Biochemist: The target is an ABM domain-containing protein from a Lentisphaerota bacterium.

Target sequence: MKDEITIIVPIYFKAECAAVGRERLLALAASTHKEAGNIMYRIHEVPGKAEQFMIYEKWQDQAALDHHMAQKYLLDFLADEDKLFAGEVKGTICSEIDVD

Starting minibinder: EVTILTKKEVKILLKAYLRIGFKVKVRVIMPDGEVYTVFLEDNEVYFTDGKNVYTADEVLNYVSPSDTVAVKSKKSDEPGEPFIEITAVPQ

Predicted structure:
Amino acid sequence: MKDEITIIVPIYFKAECAAVGRERLLALAASTHKEAGNIMYRIHEVPGKAEQFMIYEKWQDQAALDHHMAQKYLLDFLADEDKLFAGEVKGTICSEIDVD
Amino acid sequence: EVTILTKKEVKILLKAYLRIGFKVKVRVIMPDGEVYTVFLEDNEVYFTDGKNVYTADEVLNYVSPSDTVAVKSKKSDEPGEPFIEITAVPQ
């Protein structure tokens, strides 16, 4: 079994926070890409819904994910939940299916 | 890896793991390795030892007299579900 961890995270900002939220996600991605254990961190817009995004993440293993989860820049972003988000930020851990 | 976090940051960390689908246990070094299961209710973090339910502040304030706690995360060996155990140490 691969040790890689895939996470898909829908993000819903408050409508009035869409522009600021986008900037915060871009900064978050820039910091995340510097982590040695990050395989992939891609932020996707939802066409026609400026406040909605989808984050696609891949991590080398549990240790890489745990390192990310403890980063102050991530915890600072999540601490702004009541200010920025329309609801709870929830993700889903996935196993990638290999397709030839 | 050991990370020093404020009690507020620990609550955010625990919530984040729960929200991506991990089951979470917290091991407290004092007293003597007490283990709690962590859960969310009404967007707040709670701990249970199987007999009682505690607020996150009740447990974290007991673990550490300061504002900070040292934490280390460890993956569970349980098959079929993501599971994380976090060891909390006084600072």
């Amino acid at each position: 079994m691969k040790d890689e961890i895939t996470i898909i995270v829908p993000i819903y900002f408050k409508a009035e926070c869409a522009a600021v939220g986008r900037e915060r996600l871009l900064a978050l991605a820039a910091s995340t890409h510097k982590e040695a254990g990050n395989i992939m961190y891609r932020i996707h817009e939802v066409p026609g819904k400026a406040e909605q995004f989808m984050i696609y993440e891949k991590w080398q293993d549990q240790a890489a994910l745990d390192h990310h989860m403890a980063q102050k820049y991530l915890l600072d972003f999540l601490a702004d939940e009541d200010k920025l988000f329309a609801g709870e930020v929830k993700g889903t851990i996935c196993s990638e299916i290999d397709v030839d | 890896e050991v990370t020093i976090l404020t009690k507020k940051e620990v609550k955010i960390l625990l919530k984040a793991y729960l929200r991506i689908g991990f089951k979470v246990k917290v091991r407290v070094i004092m007293p003597d390795g007490e283990v709690y299961t962590v859960f969310l209710e009404d967007n707040e973090v709670y701990f249970t030892d199987g007999k009682n339910v505690y607020t996150a502040d009740e447990v974290l304030n007991y673990v550490s007299p300061s504002d900070t706690v040292a934490v280390k995360s460890k993956k569970s060996d349980e098959p079929g579900e993501p599971f994380i155990e976090i060891t909390a140490v006084p600072q």

Structural biologist: All structures and binding changes here are computed predictions, unconfirmed by measurement.

Biochemist: Is R19D/F22I worth making in the binder? R19, in helix 1, forms salt bridges with target E81 and E88, while loop residue F22 rests against target Q62, L65 and I93.

Structural biologist: Probably not; binding is predicted to fall. D19 pairs with target K90 and keeps a backbone hydrogen bond to G91, but both original salt bridges go, and I22 reaches only I93. Either loss could be responsible. The starting sequence remains the working design.

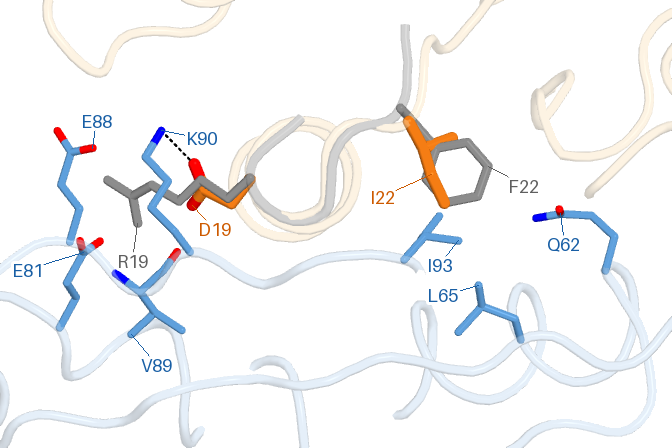
R19D/F22I near target Q62, L65, E81, E88, K90 and I93, with old side chains gray, new ones orange and target residues blue. Each close-up shows one of several predicted models, with close polar atoms joined by dashes; the text counts only contacts that most of the models share.

Biochemist: How does E9Q/I12Y/L13K/R19K change affinity? All sit in helix 1: E9 pairs with target K72, I12 contacts target L75, L78 and A79, L13 meets target M69, and R19 holds the two glutamates.

Structural biologist: It is predicted to lower it sharply. No reliable bound arrangement emerges, so contacts cannot explain this. Putting a bulky ring and a charge against a hydrophobic patch is one plausible cause.

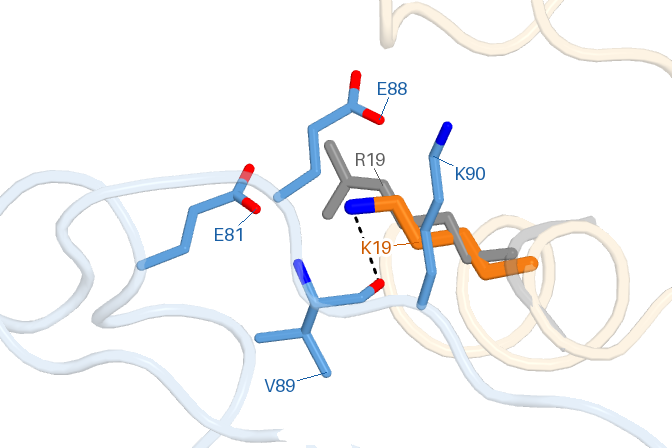
R19K beside target E81, E88, V89 and K90.

Biochemist: Does L5N/Y17F make a weaker binder? L5, in strand 1, lies against target K72 and L75; Y17, in helix 1, hydrogen-bonds to target D66 and touches M69.

Structural biologist: Yes, a weaker one is predicted. N5 only grazes the target, and F17 contacts D66 and M69 but lacks the hydroxyl for that bond. Binder S73 bonds to D66 instead, apparently without making up for the losses.

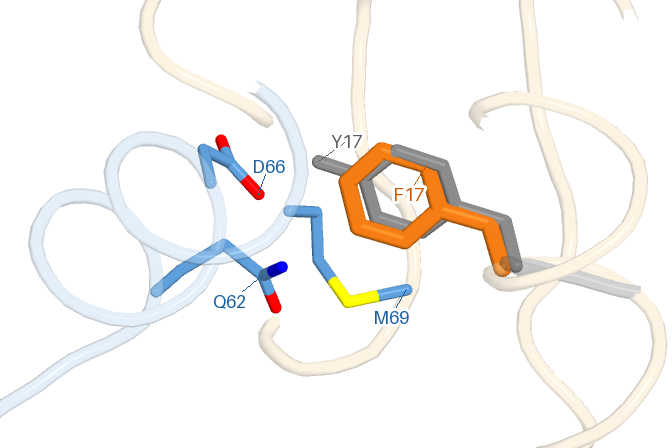
Y17F beside target Q62, D66 and M69.

Biochemist: How would E1M/L5K/I12R/K75Y change engagement? Binder E1 hydrogen-bonds to target H67, L5 and I12 share target L75, and loop residue K75 has no lasting partner.

Structural biologist: It greatly weakens predicted engagement. M1 and K5 lose their hold on the target, R12 no longer reaches L78, and Y75 merely brushes Q62. Replacing two hydrophobic side chains with positive ones near target K72 probably hurts, though no substitution is isolated.

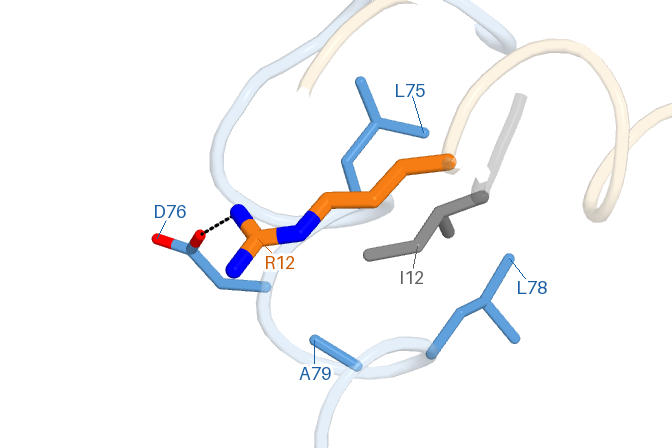
I12R beside target L75, D76, L78 and A79.

Biochemist: Does the L13W variant bind less well than the working design? The leucine sits against target M69.

Structural biologist: Yes, less well, by prediction. W13 touches both M69 and L75 on the target, but binder F22 loses target Q62. The large, rigid ring may shift how the helix sits.

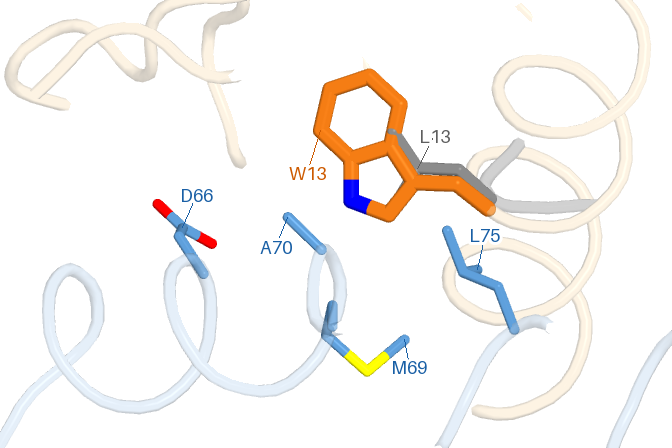
L13W beside target D66, M69, A70 and L75.

Biochemist: Is I12P worth it? That isoleucine nestles among target L75, L78 and A79.

Structural biologist: Probably not; binding is predicted to fall steeply. P12 only skims L75, and binder L5 loses target K72. Proline lacks the backbone hydrogen that helices use for bonding, so it likely distorts helix 1 while also removing hydrophobic contact.

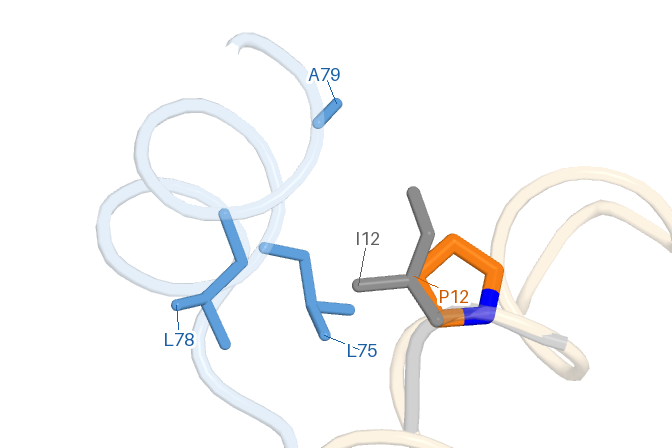
I12P beside target L75, L78 and A79.

Biochemist: How does K75E/I84Q change affinity? Neither binder residue, one in a loop and one in strand 7, steadily touches the target.

Structural biologist: Predicted affinity stays about the same. The replacements make no lasting contact either, which may be why even a charge reversal is tolerated. Neither is kept.

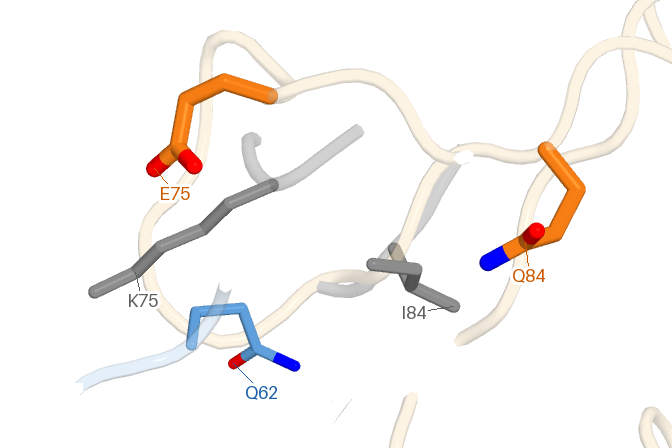
K75E/I84Q with target Q62, the old binder overlaid on the new pose.

Biochemist: Can you tell me whether K23R/I84L makes a weaker binder? K23, in strand 2, has no regular target partner, just like I84.

Structural biologist: Not weaker; it is predicted to be stronger, and becomes the working design. The contacts don't explain why: neither new residue engages the target, and binder F22 actually loses target Q62.

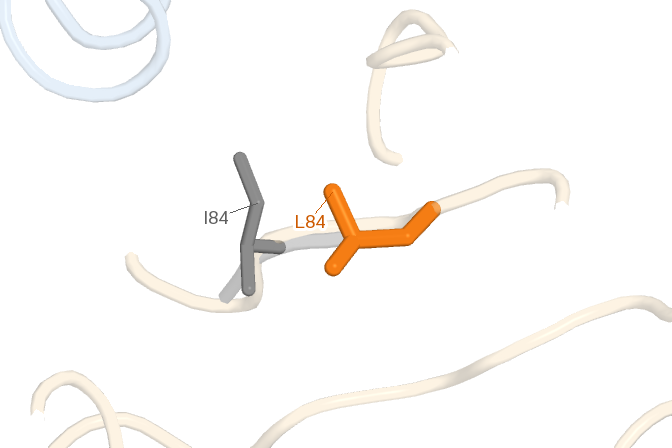
I84L, the old binder overlaid on the new pose, with no target residue close enough to draw.

Biochemist: How would I4T/Y17P/R19K/G80S change engagement? I4, in strand 1, and loop residue G80 lightly touch target K72 and Q62, respectively. Y17 bonds to target D66, and R19 to target E81 and E88.

Structural biologist: Modelled engagement becomes far weaker, with no trustworthy pose to inspect. A proline in helix 1 is the natural suspect. However, R19K has now appeared in two severe losses, never alone, so it cannot be cleared.

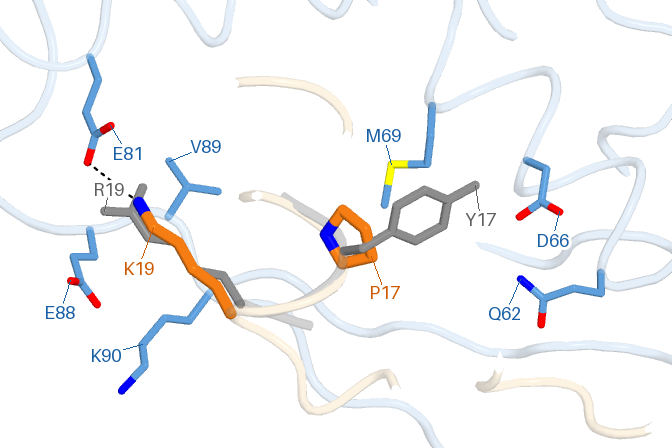
Y17P/R19K with target Q62, D66, M69, E81, E88, V89 and K90.

Biochemist: Does the P82A variant bind less well than the working design? This strand 7 proline just brushes target Q62 and D66.

Structural biologist: No, it is expected to bind better, so P82A is carried forward. A82 makes no steady contact itself, but binder F22 regains target Q62 and binder I20 meets target M69, while Y17 loses some contact with target D66. Alanine may let the strand relax and nearby residues settle.

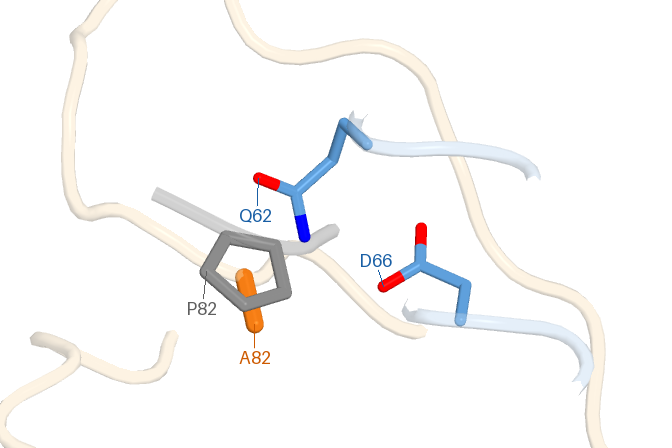
P82A beside target Q62 and D66.

Biochemist: I'm thinking about L5V/F22W. L5 contacts target K72 and L75, and F22 covers target Q62, L65 and I93. Worth it?

Structural biologist: Probably not; a drop in binding is predicted. The shorter V5 hardly reaches its partners. W22 keeps the old contacts and adds target I5, while binder I20 trades target M69 for I93. Lost reach at position 5 may outweigh the additions, or tryptophan may fit awkwardly.

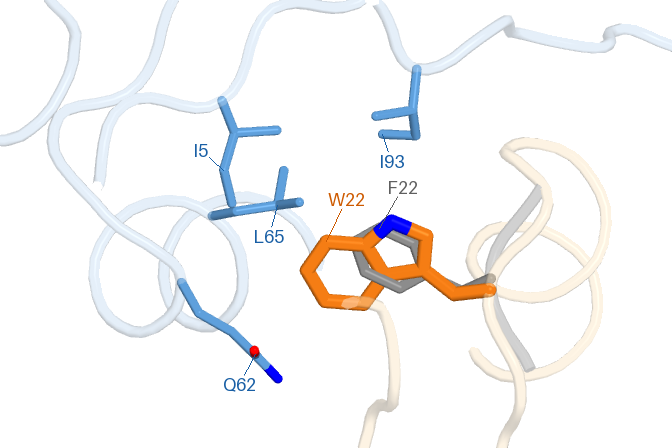
F22W beside target I5, Q62, L65 and I93.

Biochemist: How does L13M/N43G/S73T/I86V change affinity? L13 touches target M69, loop residue N43 skims target E81 and E88, S73 in strand 6 meets target D66, and I86 in strand 7 has no steady partner.

Structural biologist: It is expected to leave it about unchanged, so the working design stands. M13 adds target A70, T73 keeps D66, G43 grazes E88, and V86 stays uninvolved. Each could be neutral, or small effects could cancel.

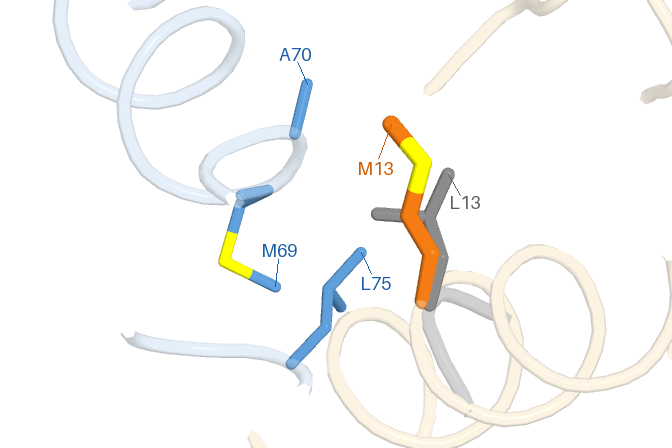
L13M beside target M69, A70 and L75.

Biochemist: Would V2E make a weaker binder? V2 lies in the opening loop, without a stable target contact.

Structural biologist: Not weaker, just about equivalent in the prediction. E2 finds no partner either, so its charge probably matters little. It isn't adopted.

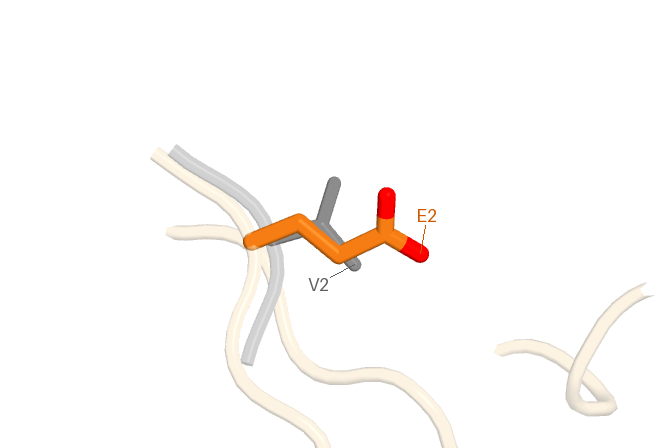
V2E, with no target residue close enough to draw.

Biochemist: How would E9L/L13M/M30T/K75D change engagement? E9 forms a salt bridge with target K72 but lies near the similarly charged target D76. L13 touches target M69, and binder loop residues M30 and K75 have no steady partners.

Structural biologist: It strengthens predicted engagement, and all four join the working design. L9 lies against target K72 and L75, M13 spans M69, A70 and L75, and T30 and D75 remain off the interface. Leucine plausibly repays the lost salt bridge by adding hydrophobic contact and removing repulsion, while flexible methionine may fit where tryptophan didn't. The credit belongs to the set, though.

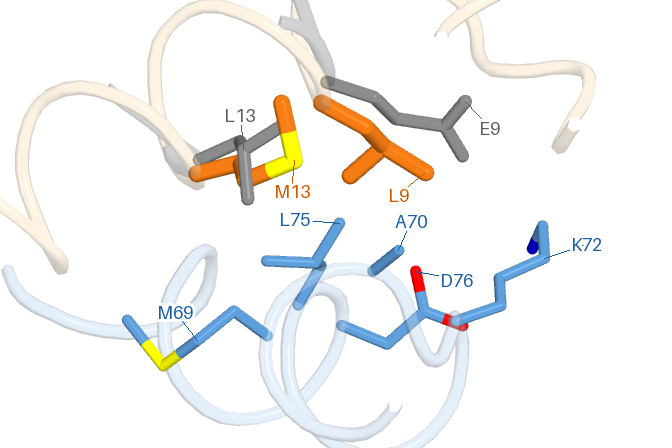
E9L/L13M beside target M69, A70, K72, L75 and D76.

Biochemist: Does the L5M/R19Q variant bind less well? L5 now rests on target L75, and R19 still pairs with target E81 and E88.

Structural biologist: No, about as well, by prediction, and the working design stays. M5 contacts target A70 and L75. Q19 loses the salt bridges, but touches target V89 and keeps the backbone bond to G91. Binder K15 now pairs with target E81, which may compensate.

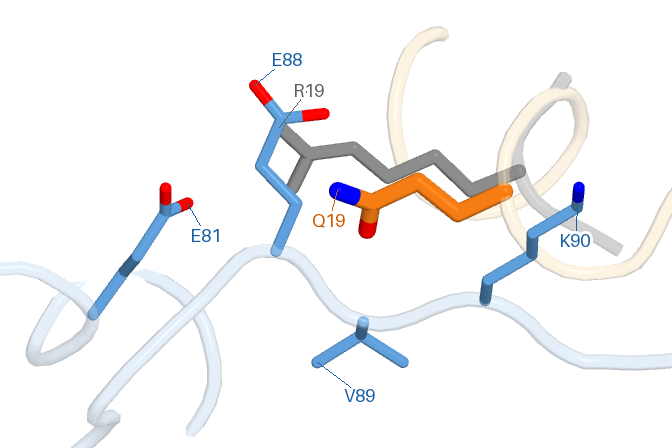
R19Q beside target E81, E88, V89 and K90.

Biochemist: Is Y17E worth making? The tyrosine hydrogen-bonds to target D66 and lies against both D66 and M69.

Structural biologist: Probably not; a large loss of binding is predicted. E17 still touches M69, but puts a negative charge next to D66. Repulsion, along with the missing ring and hydrogen bond, is the likely cause, and a new bond from binder S73 to D66 doesn't rescue it.

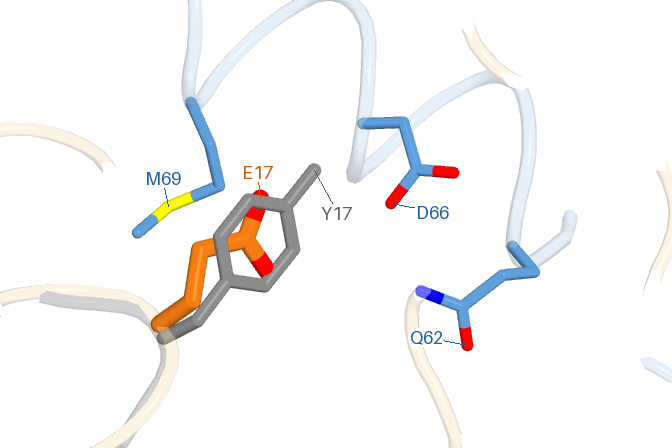
Y17E beside target Q62, D66 and M69.

Biochemist: How does L9E/Y17Q change affinity? L9 contacts target K72 and L75, and Y17 engages target D66 and M69.

Structural biologist: It lowers predicted affinity. E9 recovers the K72 salt bridge but again sits near target D76. Q17 retains only M69, with binder S73 bonding to D66. That fits a preference for leucine and tyrosine here, although their effects can't be separated.

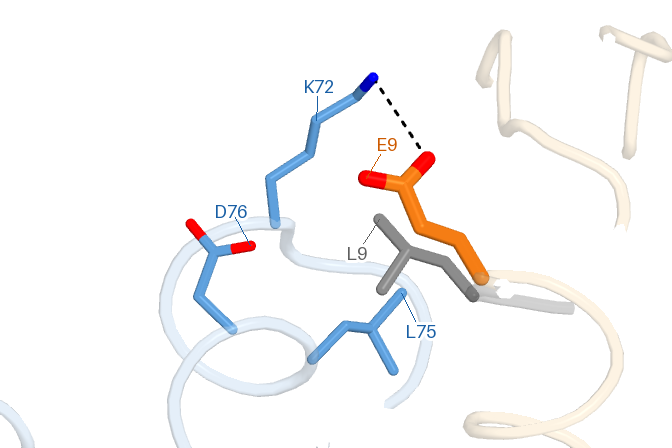
L9E beside target K72, L75 and D76.

Biochemist: Which design comes out best overall?

Structural biologist: The working design from round 14, carrying E9L/L13M/K23R/M30T/K75D/P82A/I84L. It is predicted to bind far better than the start, with a confidently modelled interface.

Final sequence: EVTILTKKLVKIMLKAYLRIGFRVKVRVITPDGEVYTVFLEDNEVYFTDGKNVYTADEVLNYVSPSDTVAVKSKDSDEPGEAFLEITAVPQ

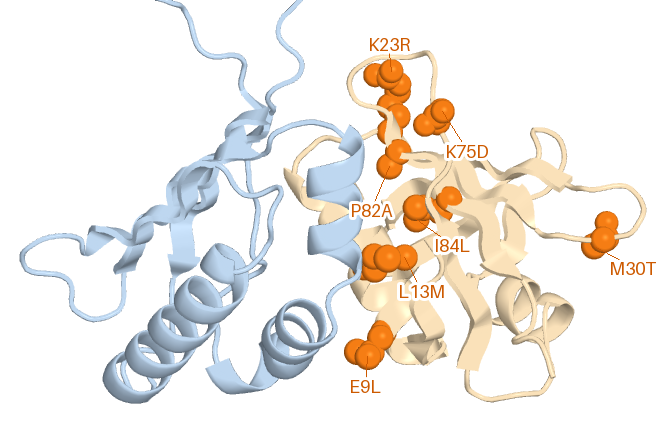
The final complex, with the target pale blue, the binder pale orange and side chains that differ from the start as orange spheres.

Biochemist: So what does this target want from a binder?

Structural biologist: The predictions favor an intact helix 1 laying hydrophobic side chains over target M69, L75, L78 and A79: leucine at 9, isoleucine at 12 and methionine at 13, supported by leucine or methionine at strand position 5. They favor tyrosine at 17, whose ring covers target M69 while its hydroxyl can bond to D66.

Further along, binder R19 and I20 make backbone hydrogen bonds to target G91 and I93, with I20 also contacting target I7, and binder F22 covers target Q62, L65 and I93. Arginine at 19 suits target E81 and E88, though glutamine appears tolerable when binder K15 steps in. Positions without steady contacts can matter too, as P82A and K23R/I84L suggest.

The predictions argue most directly against proline at 12, tryptophan at 13 and glutamate at 17. Less certainly, since the substitutions come in groups, they disfavor short or charged residues at 5, positive charges at 12 or 13, proline at 17 and aspartate at 19.